Designing an antibody against a charged, helical face of chorismate mutase

A surface crowded with glutamates and lysines poses an awkward chemical problem. Water already solvates those charges well, so a binder that covers them must offer hydrogen bonds or opposite charges in return, while finding enough nonpolar surface to pack against. The site here, on a chorismate mutase from Bacillota, was of this kind: mostly helical, with a few methionines and leucines among the charges.

Target sequence: MITVGIRGAITVEKNTKECIFASTKELVSEIMKQNNLKEQDIASIIFTATPDLDAAFPAAAVREMGLNEAALLDAVEMNVKSSMPRVIRVLMHVNVKEGFKPKHIYLKEAVKLRSDMFCKK

Starting antibody Fv: VH: EVQLVQSGAEVKKPGESLKISCKGSGYDFTAYHIGWVRQMPGKGLEWMGIIFTSSGRTRYSPSFQGQVTISADKSISTAYLQWSSLKASDTAMYYCARNLGFYSEGDSTIWGQGTMVTVSS VL: DIQMTQSPSTLSASVGDRVTITCRASQSIKNYLAWYQQRPGKAPKLLIYKASTLQSGVPSRFSGSGSGTEFTLTISSLQPDDFATYYCQHDNFIGNPITFGQGTKVEIK

Predicted complex (target, then binder):
């Protein structure tokens, strides 16, 4: 068993609890599906949100999803000039078998943030 | 008032195409996913799939993958269920439902009134 | 995929009876189970979510219990409006497909 990091990001339609929750649930569920993860595989999830997303904590959405065993942390993203607005980022740490190849998940406008891609998704 | 209003009943012949609609009102359409449920005459409820209304991403039940297309137009708060070629076995009541299979604290699942689709020669 | 099995499929009862409907999941779904009521010709109506939490506006004669793989819907004293079909639903999308039980029809004896 080895520990692997999985990255992801999504843009949020509006700064409301409902939109933050919807985008967080979509992103986390897609990371889990594309990487064939079970709840017990997940050690921790770190969320960052850009400063313009302050209506709710992304981690609270994940608890509604039933991910109660993983350690969760919310943080504010550094307020870098000209950065993309309304972005939630995820760093997920998972315990998986050797040879696991992580699939990093970038959704909506956040597809532009994946530096290792040659084409837009 | 929060509600989902579906398009009217349809009578079709086998081989015809069809697109039925589900319009959400009284809430932020992009903050909730929309699920589709089939109920064949005298039978139970079958989950067909969902759409994340903000991103347009879909997830289908294995039984319906490739059989129907789920889509949405968030500019008019409307989700769609579409067949390219109807079969007599598609005769059923079709419901859309907000938030099916995901809970937000304090939110309830809201159902449309249903659209009866009849496919016969 | 998670299979949801309800019992009984049909139940005959009289007004005032205590009615119990069971739902069994093929693997643990923790407490992520919902109960719906569907009257003839109507859309389903949510009764209970998270196995035991009563939806706002639902009469207190409805109660839910269970966790893991076995769940129960109880109607403590059946009323005329309660003759309907009841469905359980696995309602945690995130790890598993959404599935419904096959339904339990509650009929007048």
């Amino acid at each position: 068993m080895i520990t692997v990091g999985i990255r992801g990001a999504i843009t949020v339609e509006k700064n409301t609890k409902e939109c933050i929750f919807a985008s967080t649930k979509e992103l986390v569920s897609e990371i889990m599906k594309q990487n064939n993860l079970k709840e017990q595989d997940i050690a921790s999830i770190i969320f960052t949100a850009t400063p313009d997303l302050d209506a709710a904590f992304p981690a609270a959405a994940v608890r509604e999803m039933g991910l109660n065993e993983a350690a969760l942390l919310d943080a504010v993203e550094m307020n870098v000039k000209s950065s993309m607005p309304r972005v939630i980022r995820v760093l997920m740490h998972v315990n998986v078998k050797e040879g696991f190849k992580p699939k990093h998940i970038y959704l909506k406008e956040a597809v532009k943030l994946r530096s290792d891609m040659f084409c837009k998704k | 008032e929060v509600q989902l209003v579906q398009s009217g009943a349809e009578v079709k012949k086998p081989g015809e195409s069809l697109k039925i609609s589900c319009k959400g009102s009284g809430y932020d359409f992009t903050a909730y996913h929309i699920g589709w449920v089939r109920q064949m005459p005298g039978k139970g409820l079958e989950w067909m799939g969902i759409i994340f209304t903000s991103s347009g991403r879909t997830r289908y039940s294995p039984s319906f993958q490739g059989q129907v297309t789920i889509s949405a137009d968030k500019s008019i708060s409307t989700a769609y269920l579409q067949w390219s070629s109807l079969k007599a076995s598609d005769t059923a009541m079709y419901y859309c439902a907000r938030n099916l299979g995901f809970y937000s604290e304090g939110d309830s699942t809201i159902w449309g009134q249903g659209t009866m689709v009849t496919v016969s020669s | 995929d998670i299979q949801m099995t309800q019992s009984p499929s049909t139940l005959s009862a009289s007004v005032g009876d205590r009615v119990t409907i069971t739902c069994r999941a093929s693997q643990s779904i923790k407490n992520y189970l919902a109960w719906y009521q569907q009257r003839p010709g109507k859309a389903p109506k949510l009764l209970i979510y998270k196995a035991s939490t009563l939806q706002s506006g639902v009469p207190s004669r409805f109660s839910g219990s269970g966790s893991g793989t076995e769940f129960t819907l109880t109607i403590s004293s059946l009323q005329p409006d309660d003759f309907a079909t009841y469905y359980c639903q696995h309602d945690n999308f995130i790890g598993n497909p959404i599935t419904f039980g096959q339904g339990t029809k509650v009929e007048i004896k």

The structures and binding effects described here all came from computation, and experiments might show something different. Residues are numbered sequentially along each chain, not by an antibody numbering scheme.

In the starting model, the heavy chain made salt bridges from Asp28 to target Lys14, from Arg57 and Arg59 to target Glu30, and from framework Lys74 to target Glu13. The light chain paired Lys30 with target Glu39, hydrogen-bonded to the backbone of target Met65 and Gly66, and rested Ile94 against target Met32 and Met65.

Round one tried heavy A31V, and predicted affinity decreased sharply. Ala31, in CDR-H1, had lain against target Glu18, whereas the valine variant could not be placed reliably on the target. Valine branches right beside the backbone, so it may have been too bulky for a spot that suited a methyl group. The starting design was kept.

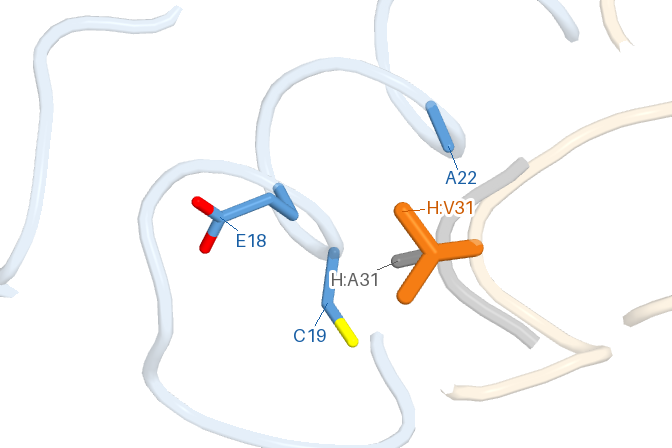
Heavy A31V, with the old side chain in gray, the new one in orange, and target Glu18, Cys19 and Ala22 in blue. The close-ups each come from a single predicted structure, whose polar contacts are dashed; the text follows the consensus of the predictions, so the two can differ.

In round two, heavy S104P brought a large decrease in predicted affinity. Ser104 of CDR-H3 had touched target Glu64, and with proline the binding geometry became uncertain. Proline removes both the hydroxyl and the backbone NH and restricts backbone rotation, which could have disturbed the loop's shape. The swap was dropped.

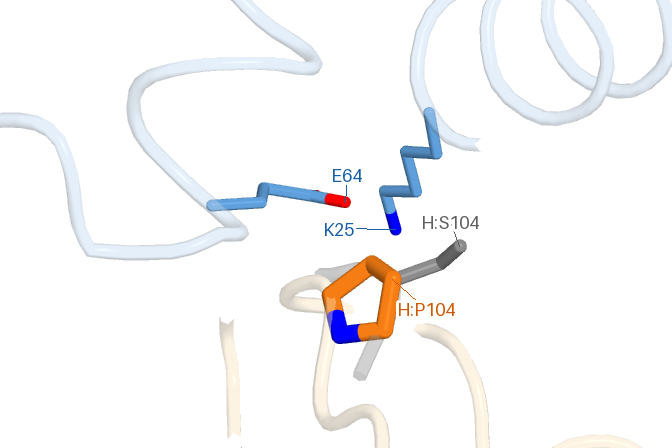
Heavy S104P, overlaid on the earlier design's pose, near target Lys25 and Glu64.

Heavy F52Y followed in round three, and predicted affinity fell steeply. Phe52 of CDR-H2 had rested on target Glu26, but no dependable complex emerged with tyrosine. The two rings differ by just a hydroxyl, suggesting that the tip of the ring had little room or little tolerance for polarity. Phenylalanine stayed.

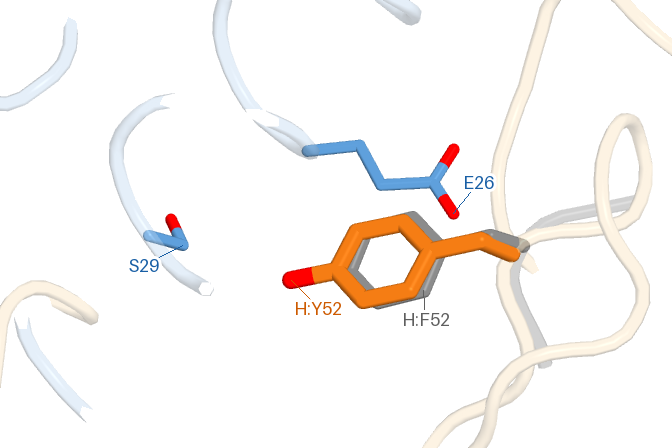
Heavy F52Y beside target Glu26 and Ser29.

Round four combined heavy D28L, S55T and Y103W, which greatly decreased predicted affinity. Asp28 had paired with target Lys14, Ser55 had hydrogen-bonded to target Glu26 while touching Lys108, and Tyr103 had made no consistent contact. The variant's placement was too uncertain to read new contacts from. Leucine cannot form a salt bridge and the other swaps added bulk, but the blame could not be divided among them. None was kept.

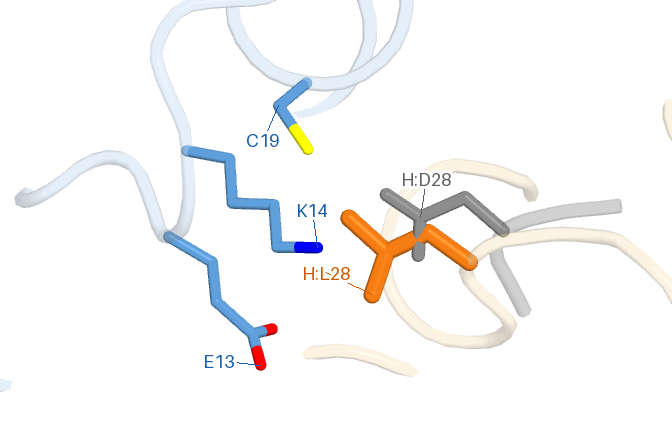
Heavy D28L with target Glu13, Lys14 and Cys19.

Round five tested heavy K in place of F at position 52, the swap F52K, and predicted affinity decreased markedly. A lysine might seem a natural partner for target Glu26, where the phenyl ring had packed, yet it gave no convincing bound arrangement and was discarded. Together with the tyrosine result, this suggested that the position depended on a nonpolar ring of the proper size, even beside an acid.

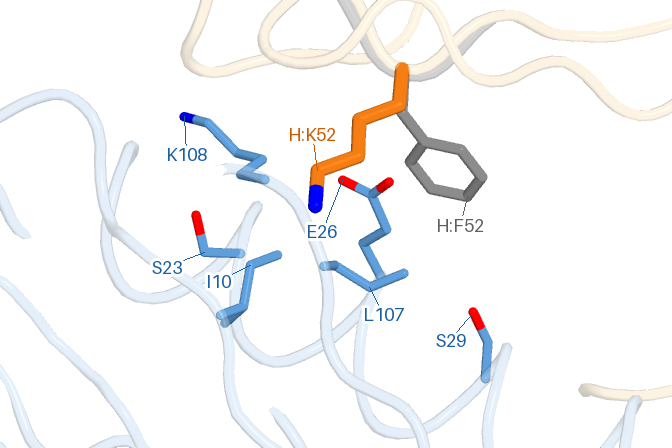
Heavy F52K, overlaid on the earlier design's pose, among target residues including Ser23, Glu26, Ser29 and Lys108.

With heavy T30V in round six, predicted affinity increased. This CDR-H1 position lay against target Glu13 both before and after, so the contacts alone did not explain the gain. Valine keeps threonine's branched shape while trading the hydroxyl for a methyl, which may have made it cheaper to bury against the glutamate's carbon chain. This became the best design so far.

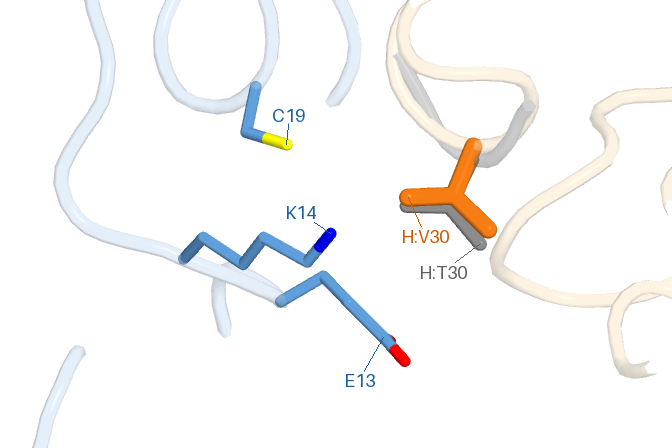
Heavy T30V beside target Glu13, Lys14 and Cys19.

Round seven added heavy A31I to that design, producing a large decrease in predicted affinity. Alanine's contact with target Glu18 gave way to a complex that could not be modelled with confidence. Both larger, branched residues had now fared badly here, strengthening the inference that space was tight. Alanine was retained.

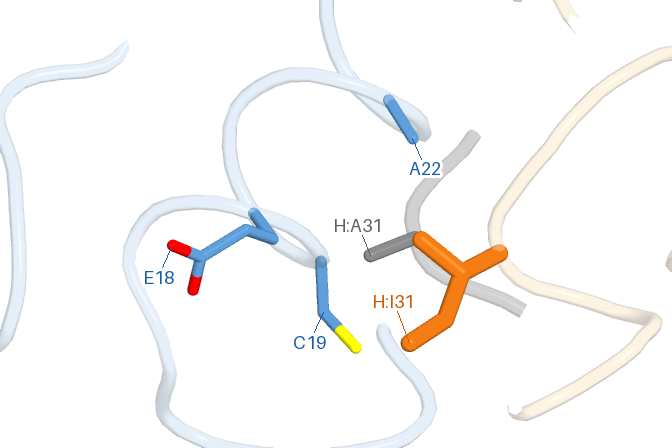
Heavy A31I with target Glu18, Cys19 and Ala22.

Heavy S54G, in round eight, sharply decreased predicted affinity. Ser54 of CDR-H2 had hydrogen-bonded to target Glu13 and Lys108, linking residues far apart in sequence, while the glycine variant had no well-defined position on the target. Losing the hydroxyl was a plausible cause, although glycine could also have loosened the loop. Serine stayed.

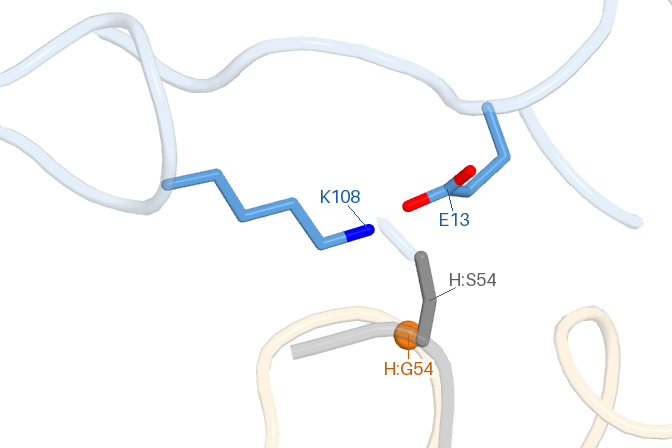
Heavy S54G near target Glu13 and Lys108.

Round nine joined heavy D28Y and S54A with light Y32F, and predicted affinity dropped far below that of the best design so far. Heavy Asp28 had supplied the salt bridge to target Lys14, and heavy Ser54 the hydrogen bonds to target Glu13 and Lys108. Light Tyr32, in CDR-L1, had covered target Gly66 and hydrogen-bonded to its backbone. No trustworthy complex remained. Each swap removed a polar group, so any of them might have contributed, and all were set aside.

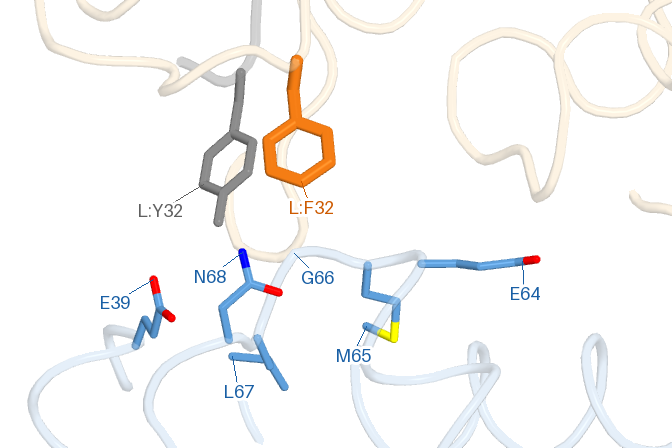
Light Y32F with target Glu39 and the stretch from Glu64 to Asn68.

In round ten, heavy Y103K with light F93W and I94T decreased predicted affinity. Heavy Tyr103 had by then settled against target Met65, whereas lysine only grazed target Lys25 and Glu64. In CDR-L3, Phe93 had contacted target Met32, Glu39 and Leu67. Tryptophan kept Met32 and Leu67 and exchanged Glu39 for Met65, including a hydrogen bond to its backbone. Light position 94 shifted from target Met65 to Met32 on becoming threonine, and elsewhere heavy Arg57 lost a salt bridge to target Glu26. That loss, or the more polar side chains near the methionines, may have outweighed the new hydrogen bond. The set was not carried forward.

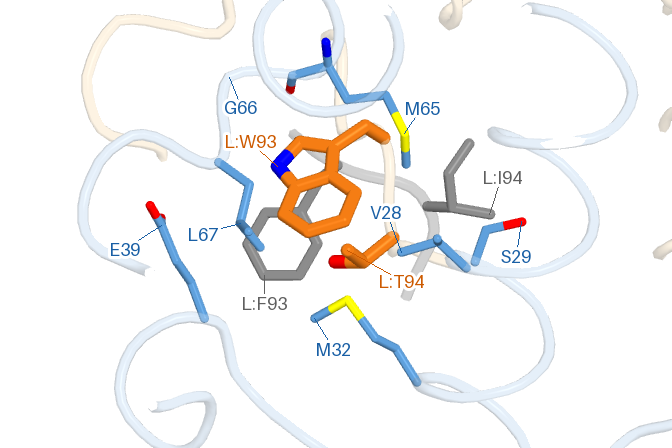
Light F93W and I94T among target residues including Met32, Glu39, Met65 and Leu67.

Round eleven introduced light G95N, which increased predicted affinity. The CDR-L3 glycine had no lasting contact, and asparagine merely brushed target Met32, Leu37 and Lys38. Such faint contacts explained little, though replacing a flexible glycine may have steadied the loop. The best design so far now carried heavy T30V and light G95N.

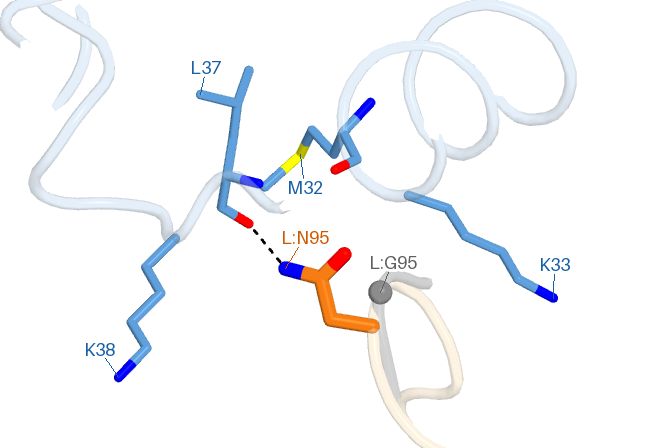
Light G95N near target Met32, Lys33, Leu37 and Lys38.

Heavy F52P, S55D and Y103F came together in round twelve, with a steep decrease in predicted affinity. Phe52 and Ser55 had both engaged target Glu26, Ser55 had also touched target Lys108, and Tyr103 had lain against target Glu64 and Met65. The variant's binding mode was unresolved. Proline removed the ring and aspartate would have put a negative charge beside Glu26, both plausible liabilities, but neither was tested alone. All three swaps were dropped.

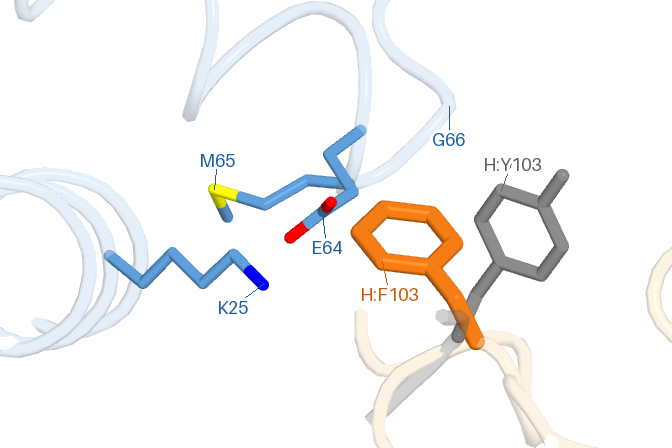
Heavy Y103F, overlaid on the earlier design's pose, with target Lys25, Glu64, Met65 and Gly66.

Heavy H33F, R57N and S104T came together in round thirteen, and predicted affinity increased. His33 of CDR-H1 had made no stable contact, while phenylalanine packed against target Ala22 and Lys25. Arg57 of CDR-H2 had formed a salt bridge to target Glu30 and touched Leu107, while asparagine hydrogen-bonded to target Glu26 instead. Ser104 no longer held a steady contact, and threonine lightly touched target Lys25 and Glu64. Nearby, new backbone hydrogen bonds linked heavy Tyr103 to target Lys25 and heavy Glu105 to target Glu64. Added packing and a better-seated CDR-H3 may have more than repaid the lost salt bridge, but no single swap could be credited. All three entered the best design so far.

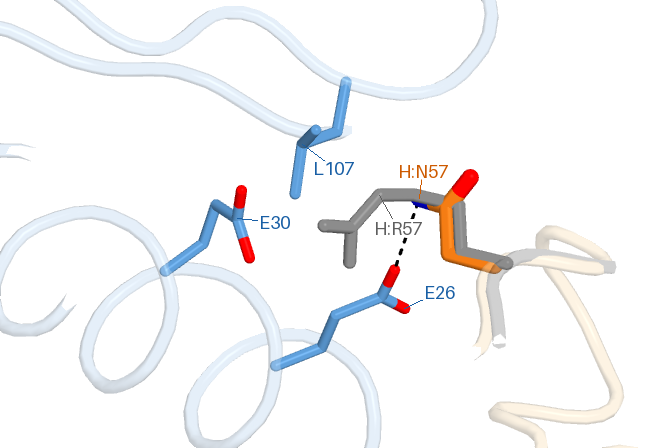
Heavy R57N beside target Glu26, Glu30 and Leu107.

Round fourteen tried heavy S54E, S55L and F102M, and the decrease in predicted affinity was large. Between them, the serines had hydrogen-bonded to target Glu13, Glu26 and Lys108, and Phe102 of CDR-H3 had leaned on target Lys25. The variant could not be positioned reliably. Glutamate may have repelled Glu13, leucine offered no hydroxyl, and methionine lacked the flat ring, though their separate effects were unknown. None was adopted.

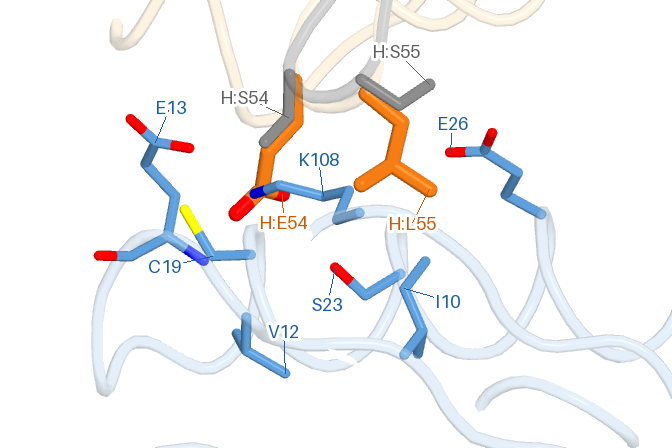
Heavy S55L and S54E, overlaid on the earlier design's pose, among target residues including Glu13, Ser23, Glu26 and Lys108.

The best design overall was that of round thirteen, carrying heavy T30V, H33F, R57N and S104T and light G95N. Its predicted affinity was far higher than at the start, and its interface was modelled with confidence.

Final antibody Fv: VH: EVQLVQSGAEVKKPGESLKISCKGSGYDFVAYFIGWVRQMPGKGLEWMGIIFTSSGNTRYSPSFQGQVTISADKSISTAYLQWSSLKASDTAMYYCARNLGFYTEGDSTIWGQGTMVTVSS VL: DIQMTQSPSTLSASVGDRVTITCRASQSIKNYLAWYQQRPGKAPKLLIYKASTLQSGVPSRFSGSGSGTEFTLTISSLQPDDFATYYCQHDNFINNPITFGQGTKVEIK

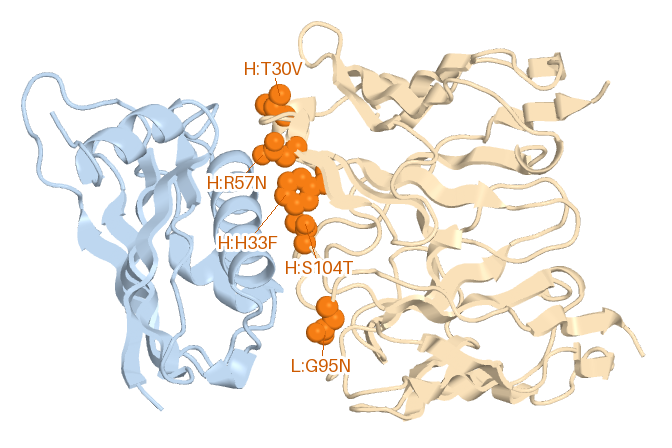
The whole final complex, with the target in pale blue, the binder in pale orange, and side chains that differ from the start as orange spheres.

On this target, the predictions favored close packing combined with short, neutral hydrogen-bonding side chains. In the heavy chain, that meant nonpolar Val30 against target Glu13, small Ala31 against target Glu18 and Cys19, the plain ring of Phe52 on target Glu26, and Ser54 bridging target Glu13 and Lys108. Single swaps supported each of these. Evidence from combined swaps also favored heavy Phe33 and Phe102 around target Lys25, heavy Ser55 and Asn57 bonded to target Glu26, heavy Asp28 paired with target Lys14, and heavy Thr104 within CDR-H3. The favored light chain had asparagine at 95 and kept hydrophobic Ile94 on target Met32, Met65 and Leu67. Salt bridges from heavy Arg59, heavy Lys74 and light Lys30 persisted, but those positions were never varied.

The predictions disfavored larger branched residues at heavy 31, tyrosine or lysine at heavy 52, loss of the serine at heavy 54, and proline at heavy 104. Although the site was rich in charges, fit and well-placed hydrogen bonds appeared to be better guides to predicted affinity than adding an opposite charge.